Side-chain swaps in a minibinder against a DUF1579 domain-containing protein

Target, from Pseudomonadota: MRVIPEARLSIQPIRTQDDTTPPHSRICADGQPTDTIVAGVVREACVGRDSYYLLFMTEDIPYEEALHIHLLDPGMRRVESAQIGAPYATGSFRSLQLDGSGAVNFEFMGGTTWTVRVWDRPRRHIPFFSDPRGVSRTLRFSSRLQIDGAPVPAPAR

Starting binder, 83 residues: MRLRSTSQGVTLIVEVDDDLRATSVEVNGNEPLLVDADVTEEDEDGAPIFMSGDDTPEAKAKDFAEAMLKAILGVESVEVEEI

Predicted complex (target, then binder):
């Protein structure tokens, strides 16, 4: 797993006239817009291998920060996504570290280290039980994304 | 609506509200986990998670309870009943 430069994979925020649409962006491959749309408007990090990209995005919304984690295939199409956050989250994405085993460590929320691991093949996933509190995603019973962390809300400032 | 799913000595109890949102999940009488999820969501491939020929709210909730216990135990069949 390696850091993916912005020249390889960038994002283009999408403005909409509809306030019911969550903040989202178009993925650009080598500067060329793709058909892929993902949640978030701030590109925090992107890591990957020949077989996938792992993209970290935030919404730039004060007091309601959410970290969106998108697994993309080699064609930069969305495979699966998860979100870390709470309505009162004041987290900031930082301290990205790669451990060379298909996992990435970072800080976002709660003063704790979060870990995201990408499996080569889908593993059994148990909704609600396989994720730490503070993680949200579409119901699924298999996943390539394993998320570990301890979501302790940041103190109010 | 409360639904019980049982297999291999494990009992799962889920509560699903009238809007088809799962609100509580309990295993073997342990303290319930409070949750909030739409049981009619599609998977990442855009297919309905539950492929029942019966699309009533009760059938969708039962399909959800069945799928949860199957995932917990890694088995192909379980029994589900409303309680």
């Amino acid at each position: 797993m390696r850091v993916i430069p912005e020249a390889r994979l960038s994002i283009q925020p999408i403005r909409t006239q509809d306030d019911t649409t969550p903040p989202h962006s178009r993925i650009c491959a080598d500067g060329q817009p793709t058909d892929t749309i993902v949640a978030g408007v701030v590109r925090e990090a992107c890591v990957g291998r020949d077989s996938y990209y792992l993209l970290f995005m935030t919404e730039d919304i004060p007091y309601e920060e959410a970290l969106h984690i998108h697994l993309l295939d080699p064609g930069m199409r969305r495979v699966e996504s998860a979100q870390i956050g709470a309505p009162y989250a004041t987290g900031s994405f930082r301290s990205l570290q790669l451990d060379g085993s298909g996992a990435v460590n970072f800080e976002f929320m709660g003063g704790t280290t979060w870990t995201v691991r990408v499996w080569d093949r889908p593993r059994r996933h148990i909704p609600f039980f396989s994720d730490p509190r503070g993680v949200s995603r579409t119901l699924r019973f298999s996943s390539r994304l394993q998320i570990d962390g301890a979501p302790v809300p940041a103190p109010a400032r | 609506m409360r639904l019980r799913s049982t297999s291999q000595g494990v009992t799962l109890i889920v509560e699903v509200d009238d809007d088809l949102r799962a609100t509580s999940v309990e295993v073997n009488g342990n303290e319930p986990l409070l949750v909030d999820a739409d049981v009619t969501e599609e998977d990442e491939d855009g297919a309905p998670i539950f492929m029942s020929g019966d699309d009533t709210p009760e059938a969708k909730a039962k399909d959800f309870a069945e799928a949860m216990l199957k995932a917990i135990l890694g088995v192909e069949s379980v029994e589900v009943e409303e309680i």

The site lay mostly on target loops, combining a hydrophobic patch (I126, P127, F128, F129, L139, F141) with polar R78, R124, T138 and R140. The binder met it with strands, loops and a helix. All structures and effects here were computed by structure prediction, and none was measured. Each mutant was compared with the parent sequence, meaning the best design up to that point.

1. Versus the parent sequence, V35→I/A37→I/E41→L was predicted to be the weaker binder. Binder loop residues V35 and A37 had rested on target F128, with A37 also reaching L139, while E41 lay against T138. The mutant had no reliable pose, so crowding by the larger isoleucines was only a guess.

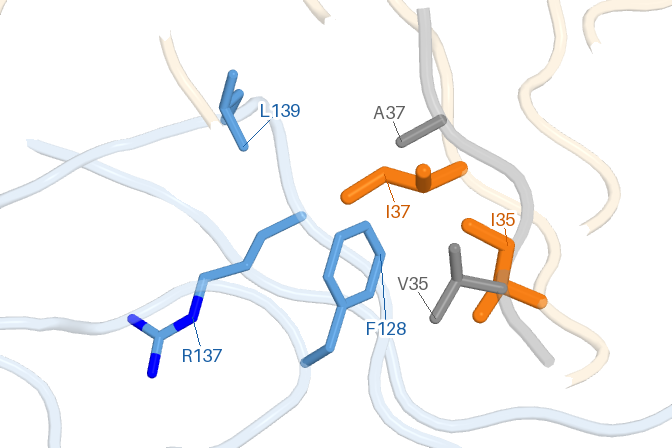
A37→I and V35→I near target F128, R137 and L139, with old side chains gray, new ones orange and target residues blue. Throughout, dashed lines are the polar contacts of just the one model drawn; the text goes by what most predictions agree on, which may be fewer bonds.

2. V35→T/I49→W/I72→V was expected to bind worse than the parent. Binder V35 had contacted target F128, strand residue I49 had met F141, and helix residue I72 had met I126. No convincing complex emerged, and added polarity, added bulk or shorter reach could each have been responsible.

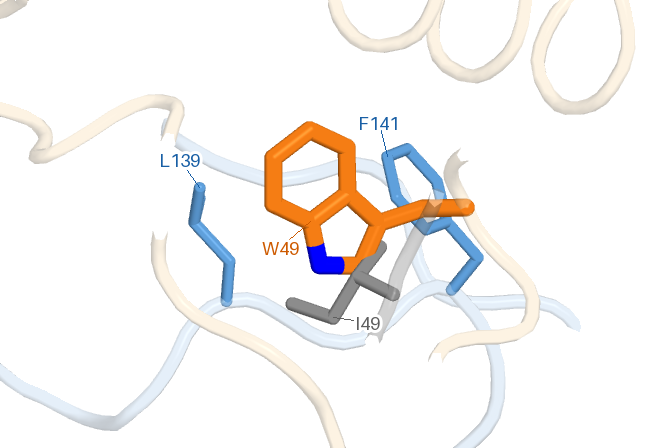
I49→W laid onto the parent's pose, beside target L139 and F141.

3. In silico, D38→G/E41→D/I72→A lowered affinity. Binder D38 had only grazed target L139, and E41 had leaned on T138. Alanine could still offer I72's backbone hydrogen bond to R124, but little to pack against I126. That was a plausible cost, though the placement was too uncertain to check.

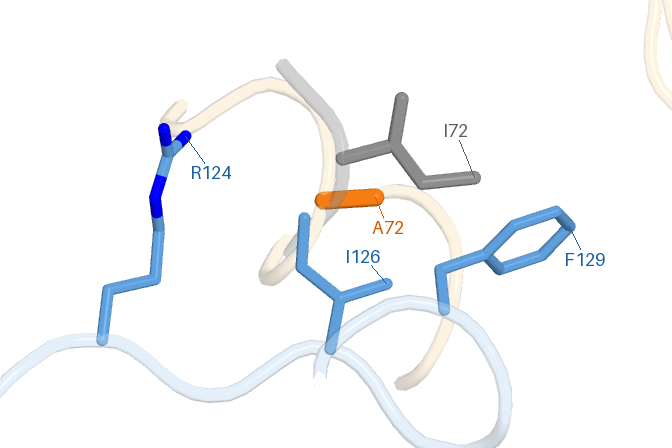
I72→A superimposed on the parent's pose, near target R124, I126 and F129.

4. The V25→Y/L33→W mutant came out as the weaker predicted binder. Both binder residues had packed against target F128 and F129. Aromatic rings can pair well with phenylalanine, but these may have needed more room than was available, and the model found no dependable pose.

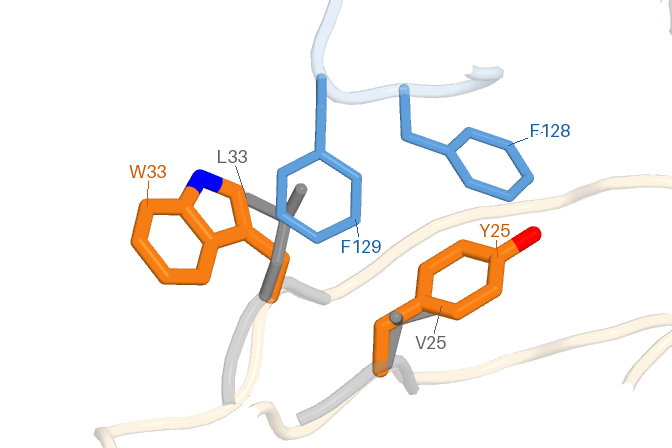
V25→Y and L33→W laid onto the parent's pose, with target F128 and F129.

5. Relative to the parent, D38→E/D43→N was expected to bind worse. Both binder aspartates had merely brushed target L139, so the old contacts did not explain why the mutant could not be placed with confidence. Losing D43's charge near an arginine-bearing surface was one possibility.

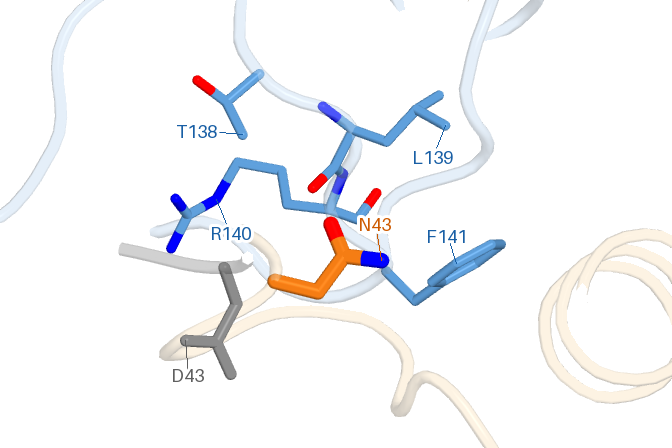
D43→N overlaid on the parent's pose, near target T138, L139, R140 and F141.

6. E44→Y/A71→Y reduced the modelled affinity. Binder E44 had formed a salt bridge with target R78, which tyrosine cannot reproduce. Helix residue A71 had sat against F141, with its backbone hydrogen-bonded to R124, so a large ring might have held the helix away. The resulting pose was unreliable.

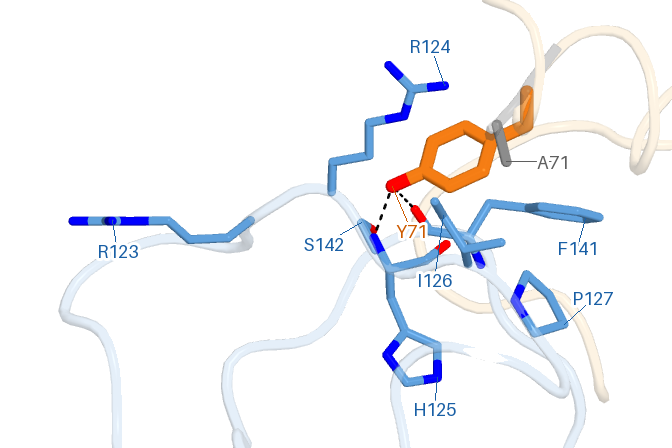
A71→Y among target residues including R124, I126 and F141.

7. Against the parent, E42→I/A71→I/I72→V was computed to be the weaker binder. Binder E42 had hardly reached target T138, whereas A71 and I72 had met F141 and I126 and both hydrogen-bonded to R124. With no trustworthy pose, I could only suspect that isoleucine was too bulky at 71.

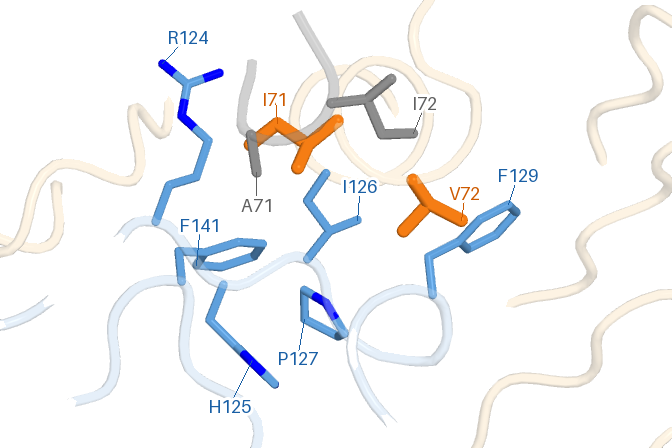
A71→I and I72→V near target R124, I126, F129 and F141.

8. E41→R/E42→L/M68→S was predicted to bind less well. Binder E41 and E42 had been beside target T138, while helix residue M68 had spanned P127, F128, F129 and F141. A short, polar serine could hardly cover that patch, making it the likeliest culprit, but no clear binding mode remained to inspect.

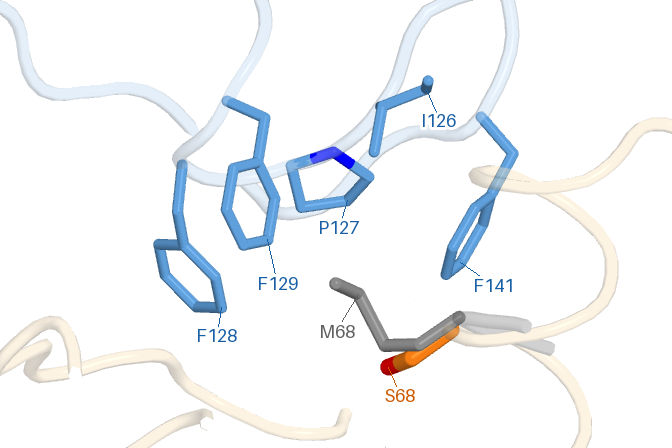
M68→S laid onto the parent's pose, facing target I126, P127, F128, F129 and F141.

9. In the model, V25→L/V39→I/E42→L raised affinity, and it became the parent sequence. Binder L25 kept the contacts with target F128 and F129, and I39 still only skimmed L139. L42 now packed against L139, a sensible hydrophobic pairing, although the same swap had not rescued mutant 8. Elsewhere, binder I72 gained F129 and F64 lost F128. No single swap could be credited.

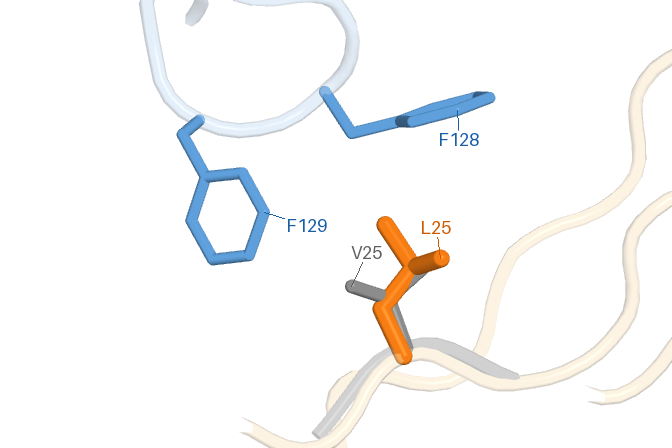
V25→L against target F128 and F129.

10. Versus this new parent, L42→Y/L73→Y was predicted to be weaker. Binder Y42 gave up leucine's packing on target L139 and found no steady partner, while position 73 stayed marginal to R124. Binder E41 shifted from T138 to F141, I49 lost F141, and F64 and M68 picked up F128. Tyrosine seemed a poorer fit at 42.

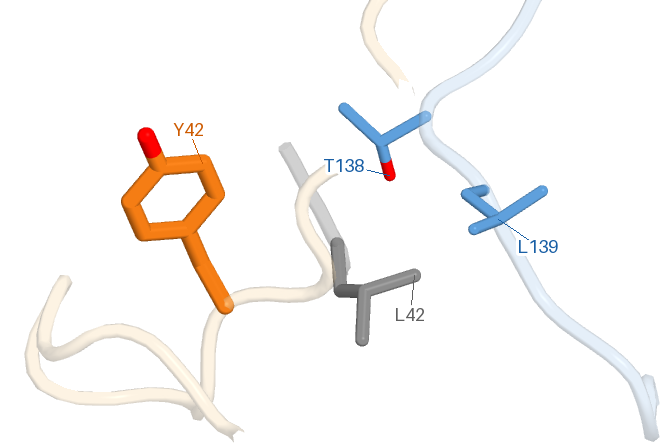
L42→Y near target T138 and L139.

11. V27→I/E41→K was predicted to bind better, and both swaps were carried forward. Binder strand residue 27 kept its packing on target F129, while K41 only brushed T138 and L139, a looser contact than glutamate's with T138. Any benefit may have been indirect, since binder L42 gained F141 and M68 firmed up against F128.

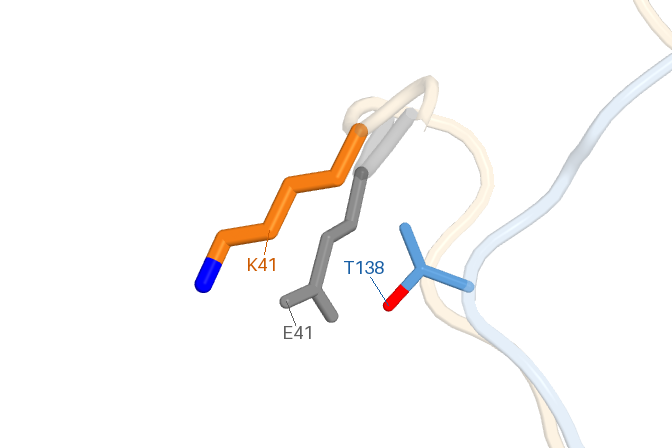
E41→K beside target T138.

12. In silico, E31→K/M68→R lowered affinity sharply. Binder E31 had made no steady target contact, but M68 had been nestled among P127, F128, F129 and F141. The mutant lacked a credible pose. As with serine earlier, the likely problem was a polar group facing a hydrophobic patch.

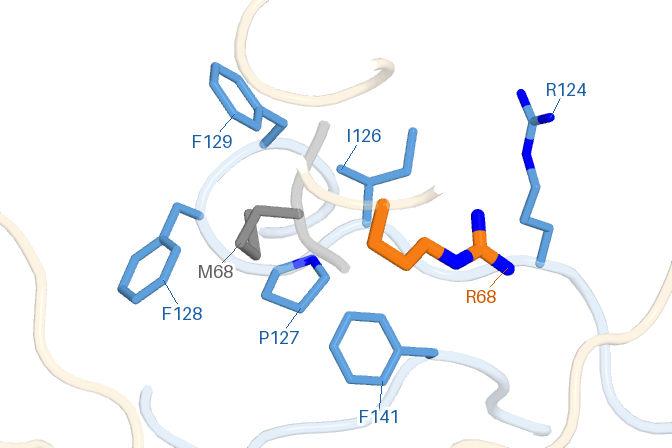
M68→R with target R124, I126, P127, F128, F129 and F141.

13. Compared with the parent, A37→N/F64→Y/K70→S was modelled as a far weaker binder. Binder A37 and helix residue F64 had both packed on target F128 and L139, while K70 had no lasting partner. An amide and a hydroxyl could be costly to bury there, though no firm pose supported that inference.

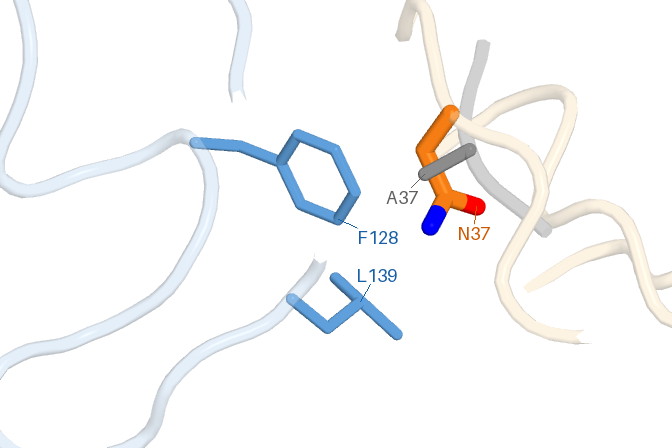
A37→N superimposed on the parent's pose, near target F128 and L139.

14. D45→E/P48→F/F50→Q was expected to bind better and took over as the parent sequence. None of these binder positions had held a steady contact before. Now F48 packed on target R78 and T138, E45 grazed V79, and Q50 stayed clear. Binder G46 gained a backbone-to-backbone hydrogen bond with V79, while I49 lost F141. An aromatic face suits arginine's flat, charged end, but the swaps were not tested separately.

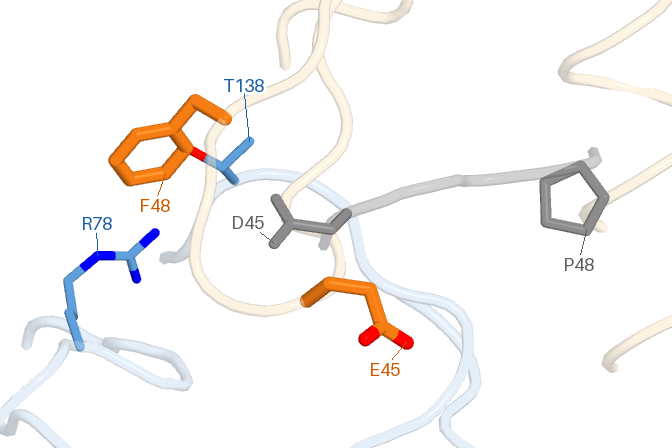
P48→F and D45→E with target R78 and T138, the old binder laid onto the new pose.

15. A37→S/E44→D/A71→L cut the computed affinity heavily. Binder E44 by then only skimmed target R140, whereas A37 still met F128 and L139, and A71 met F141 and R124. No pose was convincing. Every replacement of either alanine had been larger and part of a losing mutant, hinting at tight spaces.

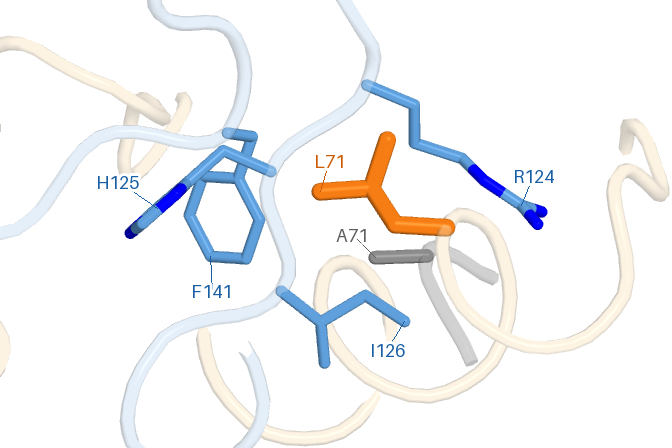
A71→L laid onto the parent's pose, near target R124, H125, I126 and F141.

16. Versus the parent, L25→M/D43→W/I72→K was predicted to be much weaker. Binder D43 had by now formed salt bridges with target R78 and R140, packed on T138 and R140, and made backbone hydrogen bonds with L139 and R140. Tryptophan removed that charge, and lysine added one where I72 had met F129. L25 had covered F128 and F129. Without a reliable pose, the blame could not be divided.

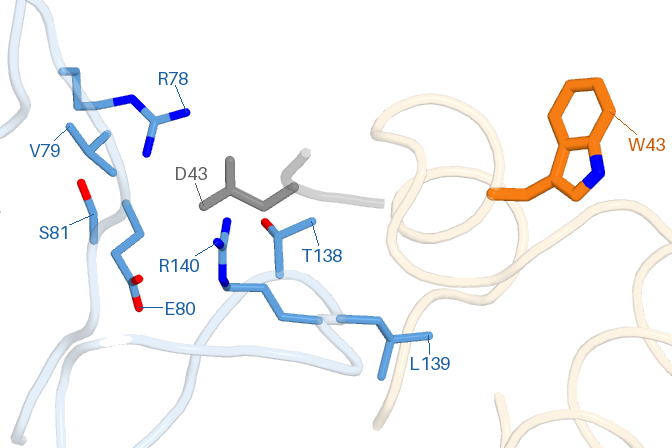
D43→W overlaid on the parent's pose, among target residues including R78, T138, L139 and R140.

17. V35→N/A47→W was expected to bind far worse. Binder V35 had packed against target F128, and strand residue A47 had only just reached R78. The complex became uncertain, perhaps because asparagine, like threonine before it, was too polar for F128, or because tryptophan did not fit.

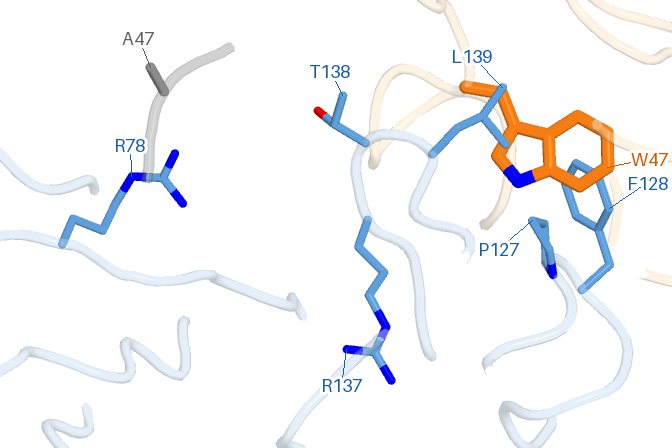
A47→W laid onto the parent's pose, with target residues including R78, F128 and T138.

18. In the model, F48→L/I72→M/L73→R greatly lowered affinity. Binder L48 lost the ring's contacts with target R78 and T138, M72 met I126 instead of F129, and position 73 remained marginal to R124. Binder L42 also lost F141, and hydrogen bonds from D43 to R140 and G46 to V79 disappeared. This suggested that F48 helped seat the neighbouring strand, though it was not changed alone.

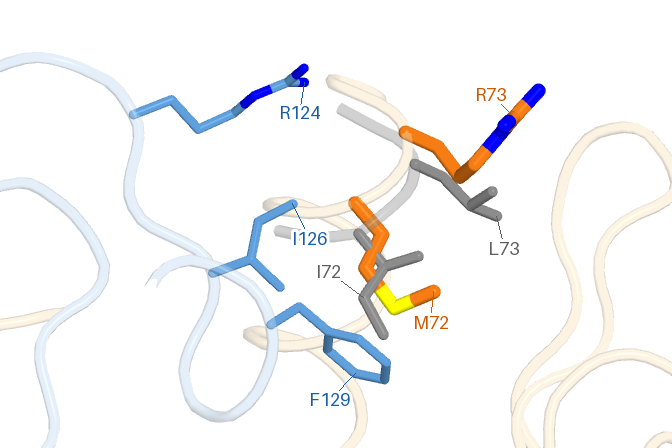
I72→M and L73→R near target R124, I126 and F129.

The best design overall was mutant 14, carrying V25→L/V27→I/V39→I/E41→K/E42→L/D45→E/P48→F/F50→Q. It was predicted to bind far better than the start, with a confidently modelled interface.

Final sequence: MRLRSTSQGVTLIVEVDDDLRATSLEINGNEPLLVDADITKLDEEGAFIQMSGDDTPEAKAKDFAEAMLKAILGVESVEVEEI

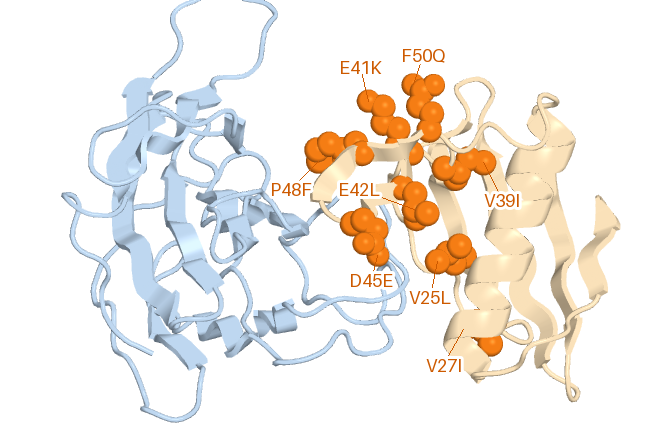
The final complex, target pale blue and binder pale orange, with side chains that differ from the start as orange spheres.

For this target, the predictions favored hydrophobic cover over F128, F129, L139 and F141. Binder M68 sat at the centre, with aliphatic L25, I27, L33, V35 and I72 around F128 and F129, F64 against F128 and L139, and L42 bridging L139 and F141. Binder positions 37, 67 and 71 held small alanines, with A71's backbone bonding to target R124. At the polar edge, the predictions favored an acidic binder D43 between target R78 and R140, an aromatic F48 against R78 and T138, and backbone pairing with V79 and L139.

They disfavored polar or charged side chains at binder positions 35, 64, 68 and 72, anything larger than alanine at 37 or 71, large rings at 25, 33 and 42, and losing D43's charge or F48's ring. Because every mutant combined swaps, these preferences remained inferences about the individual positions.